# Editing a helical minibinder against HybG

A phenylalanine on one strand of the hydrogenase maturation factor HybG, from Escherichia coli O157:H7, lay at the heart of the site covered by this 72-residue minibinder. All structures and binding effects described here were predicted by computer, and none was measured at the bench.

Target sequence: MCIGVPGQVLAVGEDIHQLAQVEVCGIKRDVNIALICEGNPADLLGQWVLVHVGFAMSIIDEDEAKATLDALRQMDYDITSA

Starting binder: SPSKEFIRLLLEFARKEPDPEYVQSAVDALESIIHELKSNPDYSRYFDLEEVKRYRDAAREEVAAKKAALAQ

Folding the sequences together gives this model.
């Protein structure tokens, strides 16, 4: 089970105290990047992150993000199709 | 484990962050995990409730200490 939801970083501020704008399943959310930003926040632009409880937990690649999203949709689909 | 690393990093952030409003965000995140542990049994695979409570309490102490410093 994945405890985070994948999202793509759309915008960042100039420092780690400024929340990033992350798109999660079509919804834009403000996400704290302080745990994963090791330098310039701009390096996160366009990257995929796992989001949990308002924080980015980790950076993931696009294939992993898409696989995770597909798995989440199948769980939701399986529940509703029963 | 990635889950233990996550709560460790939240507390580390809380200790380093000088602004109690930003520290409060780490407290809120830990409280959300506690809430999920009470309502979603699958979360116990990744988090231990008493451990998260200890981290949450430590983060709350950081908020209180930093607020007290501002009041002086």
């Amino acid at each position: 089970m994945c405890i985070g939801v994948p999202g793509q970083v759309l915008a960042v501020g100039e420092d780690i105290h400024q929340l990033a704008q992350v798109e999660v399943c079509g919804i834009k959310r403000d996400v704290n990047i302080a745990l994963i930003c090791e330098g310039n926040p701009a390096d996160l632009l366009g990257q995929w992150v796992l989001v949990h409880v308002g924080f980015a937990m980790s950076i993931i690649d696009e294939d992993e993000a898409k696989a995770t999203l597909d798995a989440l949709r199948q769980m939701d689909y399986d529940i509703t199709s029963a | 484990s990635p889950s233990k690393e996550f709560i460790r990093l939240l507390l580390e952030f809380a200790r380093k962050e000088p602004d109690p409003e930003y520290v409060q965000s780490a407290v809120d995140a830990l409280e959300s995990i506690i809430h999920e542990l009470k309502s979603n049994p699958d979360y116990s695979r990744y988090f231990d409730l008493e451990e998260v409570k200890r981290y949450r309490d430590a983060a709350r102490e950081e908020v209180a200490a930093k607020k007290a410093a501002l009041a002086q």

That phenylalanine, target F55, formed a nonpolar patch with L35, V53 and M57. The binder's first helix laid F6, L9, L10 and F13 against the patch, and its second helix added S25, A29, S32 and I33. At one edge, binder E17 and Y22 met target H17. At the other, binder Y43 touched target H52, while binder Y46 and F47 reached the target's N-terminal loop. Each design was made from the current lead, the best variant so far, and its edits were carried forward only if it took that place.

## F6I, A26M and Y46R

Binder F6 sat among target L35, H52, V53, F55 and M57, A26 grazed target F55, and Y46 rested on target M1 and I3. Editing all three was expected to reduce affinity greatly, and the starting design remained the lead. No reliable binding arrangement emerged. Losing a well-surrounded aromatic ring was a plausible cause, though the other edits could not be excluded.

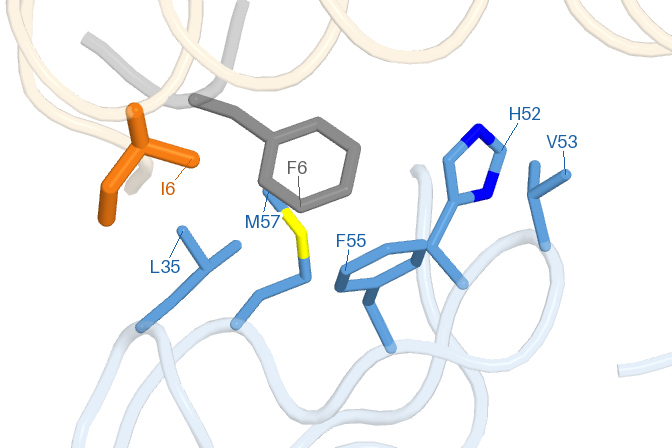
F6I among target L35, H52, V53, F55 and M57, with the old side chain gray, the new one orange and target residues blue. Here and below, any dashes link polar atoms that lie close in one sampled model; the discussion ignores those that don't recur across predictions.

## S3V, S25V and Y43F

Three hydroxyl-bearing binder residues were replaced: S3, which brushed target I3; S25, against target F55; and Y43, against target H52. A large reduction in affinity was expected, and the edits were dropped. The binder could not be placed with confidence. Branched valines might have suited the helices poorly or crowded the interface, but no single edit could be blamed.

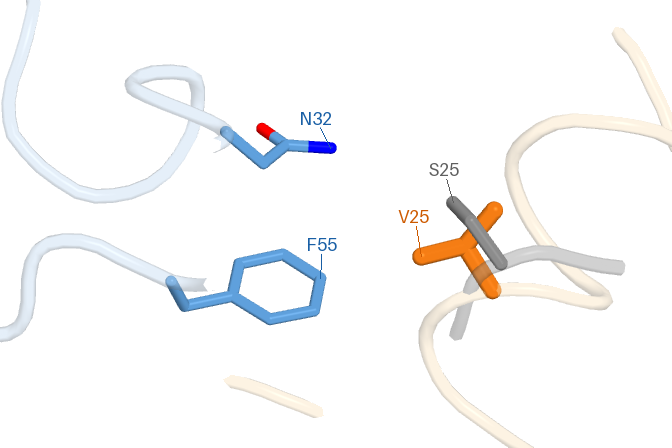
S25V beside target N32 and F55.

## S3A, S32E and F47Y

Binder S3 lay just within reach of target I3, S32 touched target V53, and the loop residue F47 leaned on target I3. This design was expected to enhance affinity greatly and became the current lead.

A3 and E32 kept their predecessors' contacts, while Y47 lay against target H52 and hydrogen-bonded to it. Binder F13 lost contact with target F55. Tyrosine offers a histidine both a ring and a polar partner, which may have helped, but alanine and glutamate also favor helices more than serine does. The gain belonged to the three edits together.

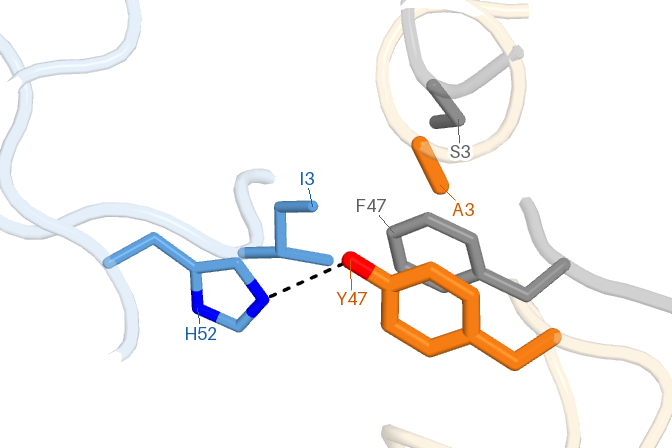
F47Y and S3A with target I3 and H52.

## Y22S

In the binder's second helix, Y22 rested against target H17. Shortening it to serine was expected to reduce affinity, though with some doubt, and tyrosine stayed. S22 made no lasting target contact. Binder E17 stopped packing against H17, and binder S25 lost a hydrogen bond to target N32. Thinner coverage of this edge may have outweighed gains elsewhere, where binder F13 met target F55 and binder D42 met target M1 and Y77.

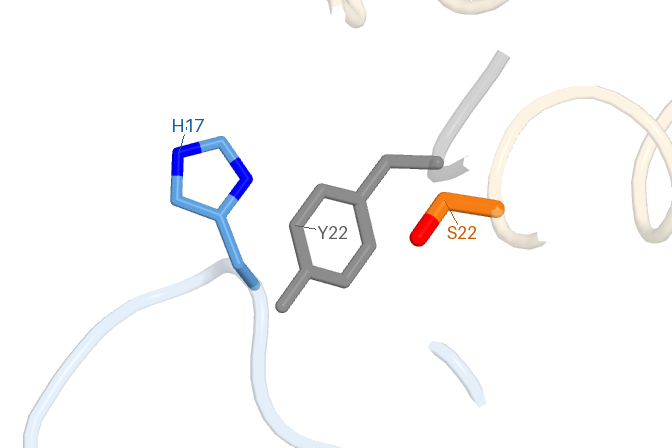
Y22S next to target H17.

## A3P, L9K and D42E

Binder A3 skimmed target I3, L9 lay on target L35, and D42 had no regular partner on the target. Affinity was expected to stay about the same, so the current lead held. P3 reached target M1, as did binder P2, and binder Y47 added target I3, all without evident benefit. E42 remained unengaged. K9 still touched L35, presumably through the hydrocarbon part of its side chain.

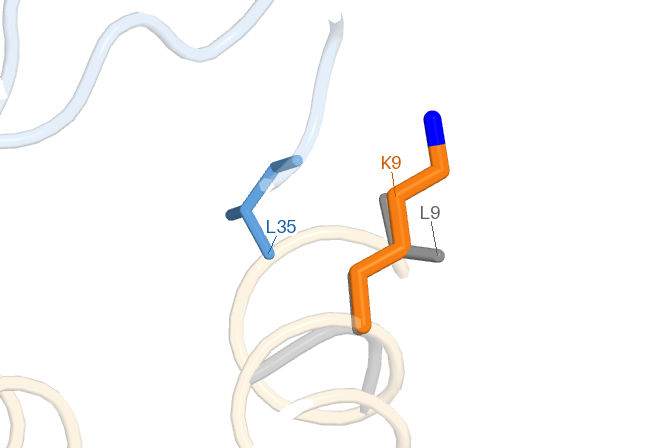
L9K alongside target L35.

## Y22L, A29F and Y47F

Binder Y22 touched target H17, A29 nestled against target V53 and F55, and Y47 hydrogen-bonded to target H52. The combination was expected to reduce affinity sharply and was set aside. It yielded no trustworthy model of the complex. A phenyl ring probably overfilled the space occupied by alanine's methyl group, although the loss of either tyrosine could have contributed.

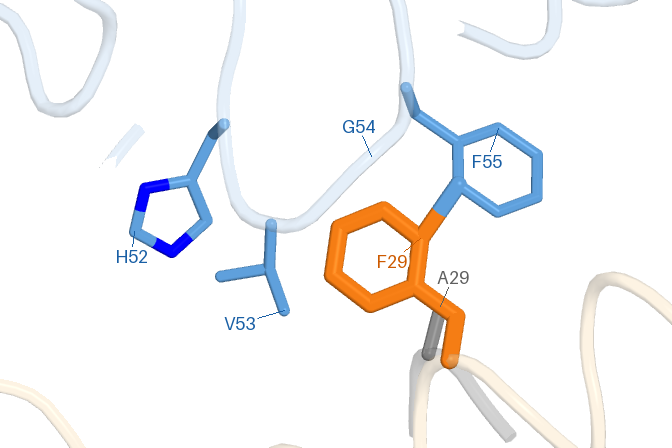
A29F facing target H52, V53, G54 and F55.

## P2M, I7L and L9K

Along the binder's first helix, P2 made only glancing contact with target M57, I7 had no stable target contact, and L9 met target L35. These edits were expected to enhance affinity slightly, and all three entered the current lead.

M2 extended across target C2, L50 and M57, and binder Y46 gained a hydrogen bond to the backbone of target M1. L7 stayed off the interface and K9 kept L35. Flexible methionine covering more nonpolar surface was a tempting explanation, but this design did not isolate it.

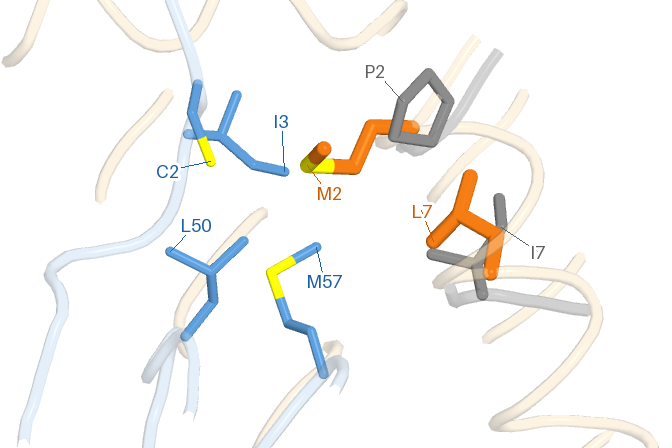
P2M and I7L with target C2, I3, L50 and M57.

## S25P

Binder S25 lay against target F55 and hydrogen-bonded to target N32. Proline here was expected to enhance affinity, and this design took over as the current lead. P25 kept the F55 contact and gave up the hydrogen bond. Its compact nonpolar ring may have fitted the phenylalanine better than a hydroxyl did. Proline often disrupts helices, but its place early in the second helix probably limited that cost.

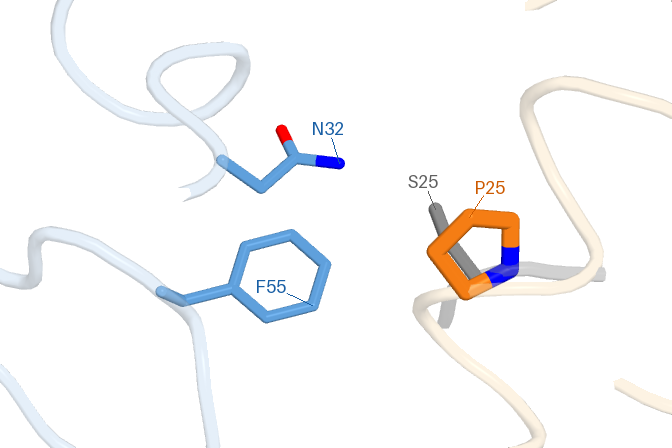
S25P beside target N32 and F55.

## S39T, D48S and A64E

Binder S39 in the second helix, D48 in a loop and A64 in the fourth helix all lacked persistent target contacts. Replacing them left expected affinity essentially unchanged, and the edits were not kept. The new residues were equally uninvolved, which probably explained why the altered charges mattered little.

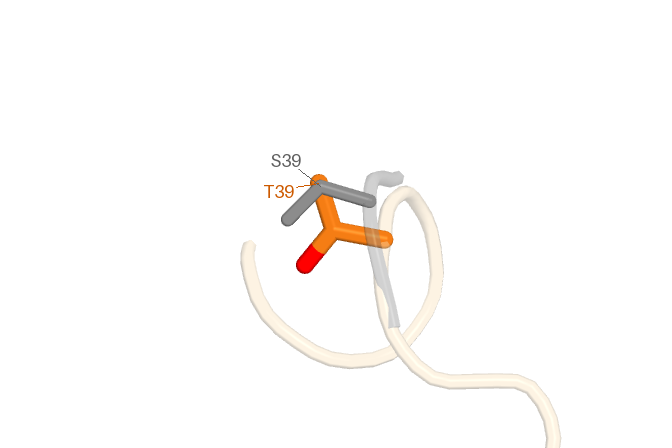
S39T, with no target residue near enough to show.

## M2E

Binder M2 spanned target C2, L50 and M57. Glutamate was expected neither to enhance nor to reduce affinity appreciably, and methionine remained. E2 retained only M57, and binder Y47 no longer packed against target H52. This suggested that methionine's wider reach was worth little by itself.

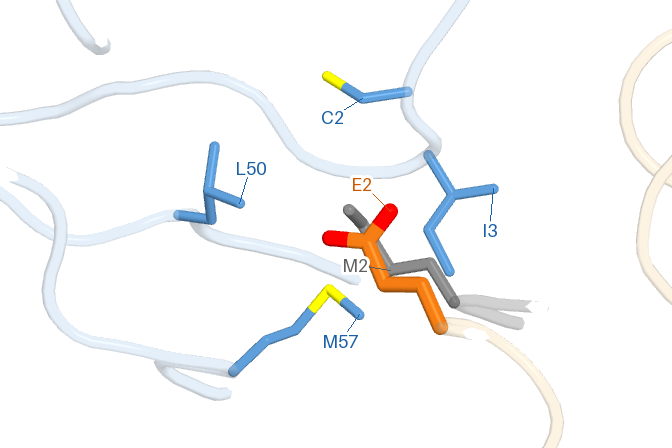
M2E near target C2, I3, L50 and M57.

## K9D, P25A and I33M

Binder K9, P25 and I33 touched target L35, F55 and V53, respectively. A slight reduction in affinity was expected from the three edits, leaving the current lead in place. Each new residue kept the same partner, so the contacts did not explain the decline. Giving up proline was a reasonable suspect, given its earlier benefit alone.

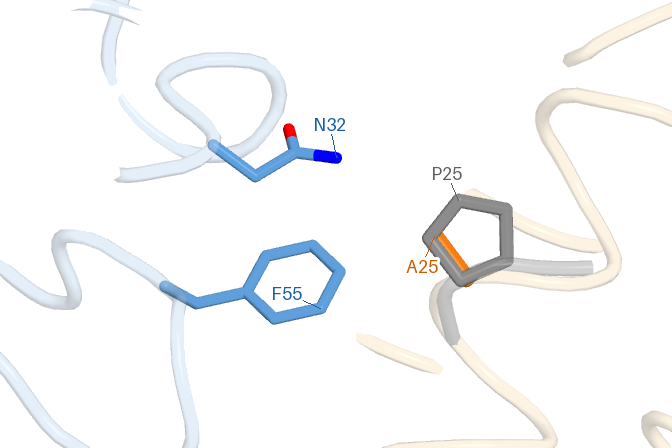
P25A with target N32 and F55.

## Y46E

In the binder's third helix, Y46 rested on target I3. Glutamate made little difference to expected affinity and was not adopted. E46 still touched I3 and formed a hydrogen bond to the backbone of target M1. This end of the target apparently did not require an aromatic partner.

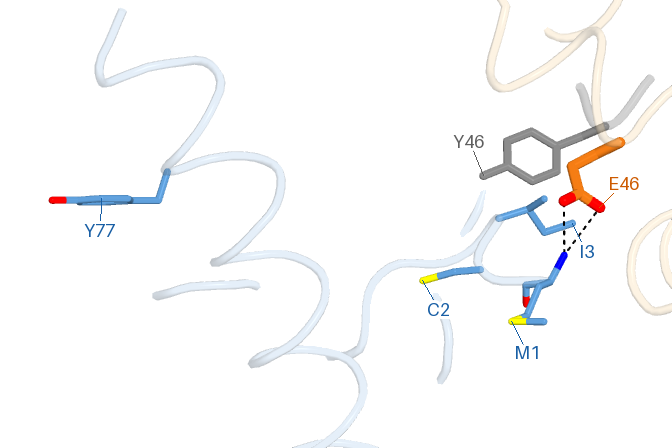
Y46E near target M1, C2, I3 and Y77.

## E12A, K38E and A64E

None of binder E12, K38 and A64 engaged the target consistently. With all three charges altered, the design was expected to bind about as well as the current lead, which stood. The replacements also stayed clear of the target. Binder Y47 lost its packing against target H52, again without apparent cost.

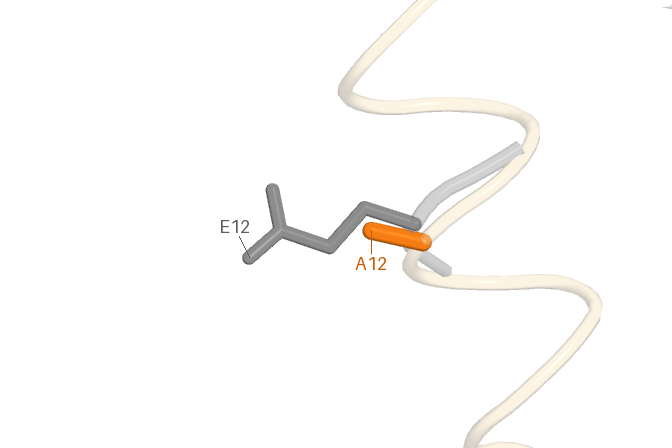
E12A, with no target residue close enough to appear.

## Y46F

This edit removed the hydroxyl from binder Y46, the neighbor of target I3. No real shift in affinity was expected, and tyrosine was retained. F46 touched both target M1 and I3, while binder E17 ceased packing against target H17. The hydroxyl seemed as dispensable as the ring had been.

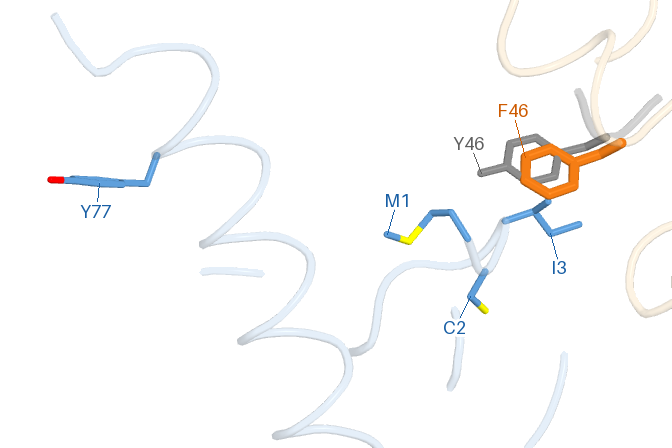
Y46F with target M1, C2, I3 and Y77.

## E32W

Binder E32 sat beside target V53. The much larger tryptophan was expected to leave affinity roughly where it was, and it was not carried forward. W32 found no partner beyond V53, and binder F6 lost contact with that valine. The added bulk may simply have traded one nonpolar contact for another.

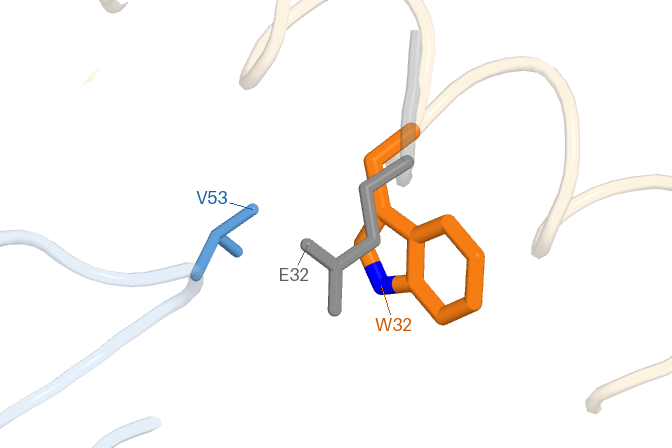
E32W next to target V53.

## K9L, Y22S and E32F

Binder K9 met target L35, Y22 met target H17, and E32 met target V53. In expected affinity this design was about level with the current lead and did not replace it.

All three positions kept their partners, and S22 also hydrogen-bonded to H17. Binder E17 lost its own hydrogen bond to that histidine, and binder M2 left target L50 and M57. Serine's engagement of H17 here might explain why the probable penalty of Y22S alone did not recur, though the two nonpolar edits could also have compensated.

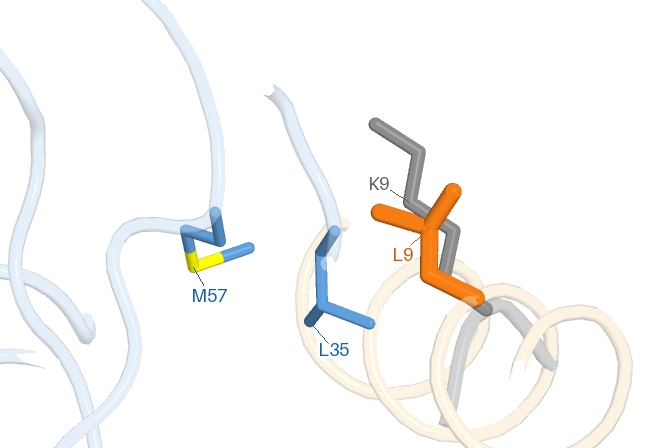
K9L with target L35 and M57.

## M2I, A29V and Y46L

Binder M2 covered target C2, L50 and M57, A29 fitted against target V53 and F55, and Y46 touched target I3. These branched replacements were expected to reduce affinity and were discarded.

I2 shifted to target I3, while V29 and L46 kept their partners. Binder Y43 gained target V53, but binder F6, E17 and P25 lost their packing against target V53, H17 and F55, respectively. Such scattered losses suggested that valine at position 29 wedged the surfaces apart, consistent with the design containing A29F, although neither edit was examined alone.

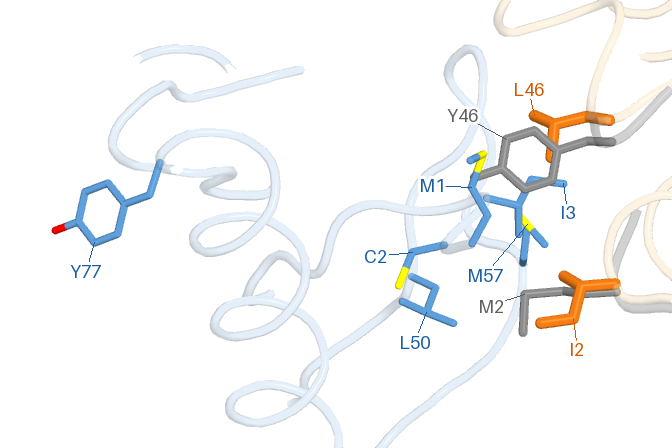
M2I and Y46L with target M1, C2, I3, L50, M57 and Y77.

## M2L, F6L and Y22H

Binder M2 lay across target C2, L50 and M57, F6 bridged target L35, H52, V53, F55 and M57, and Y22 leaned on target H17. Reduced affinity was expected, so the current lead was unchanged.

L6 reached only M57, and L2 moved to target I3. H22 stayed against H17 and hydrogen-bonded to it, while binder E17 and Y47 lost packing against their target histidines. The likeliest cause was that leucine could not fill the space of the flat F6 ring, though the accompanying edits left this uncertain.

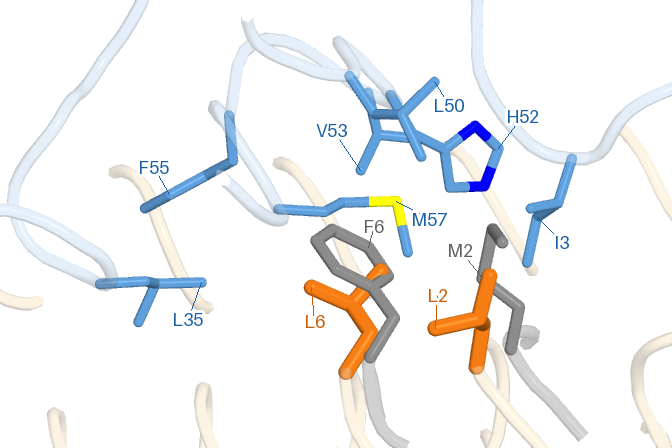
F6L and M2L among target I3, L35, L50, H52, V53, F55 and M57.

## Y47L

Binder Y47 touched target I3 and H52 and hydrogen-bonded to the latter. Leucine was expected to give much the same affinity, and tyrosine stayed. L47 turned to target C2, which binder A3 and I33 also reached, and binder E36 hydrogen-bonded to the backbone of target M1. Binder Y43 and Y46 lost target H52 and I3, respectively. The new contacts apparently offset the losses, implying that the hydrogen bond to H52 was replaceable.

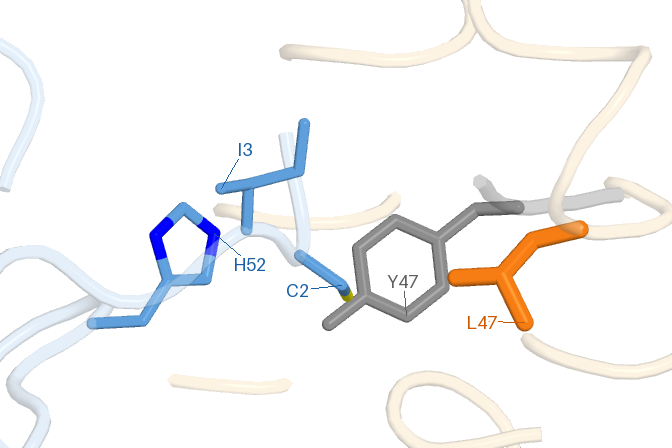
Y47L near target C2, I3 and H52.

## The design with P2M, S3A, I7L, L9K, S25P, S32E and F47Y

The best design overall was the lead established by S25P, and its accumulated edits were expected to enhance affinity greatly over the start.

Final binder: SMAKEFLRKLLEFARKEPDPEYVQPAVDALEEIIHELKSNPDYSRYYDLEEVKRYRDAAREEVAAKKAALAQ

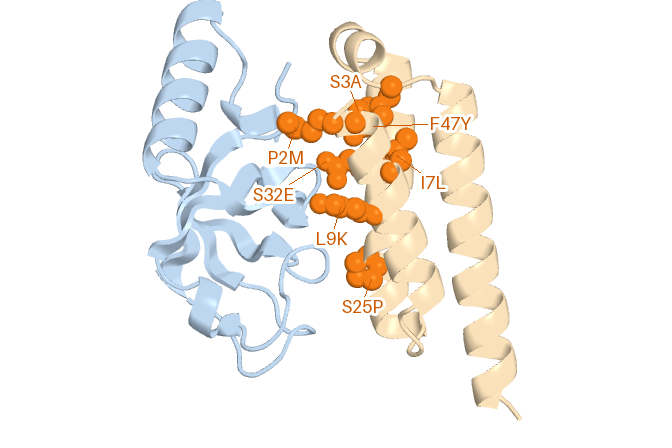
The final complex, with the target pale blue, the binder pale orange and side chains that differ from the start shown as orange spheres.

## What HybG asked of a binder

The predictions favored close nonpolar packing over target L35, V53, F55 and M57. Binder F6 supplied a broad aromatic ring, supported by L10, F13 and I33, while compact P25 and A29 lay against target F55. Proline at 25 was the only edit to enhance predicted affinity on its own. Every design that made position 6 aliphatic or enlarged position 29 fared worse, so both looked best avoided, although those edits always came with others.

At the edges, the predictions favored keeping target H17 engaged, as binder E17 and Y22 did, and retaining A3, E32 and Y47, which together brought the largest gain. These margins allowed more freedom. In the binder, position 2 accepted methionine or glutamate, 9 leucine or lysine, 32 and 46 glutamate or an aromatic residue, and 47 tyrosine or leucine. Neither extra bulk at 32 nor charge changes away from the interface offered a predicted advantage.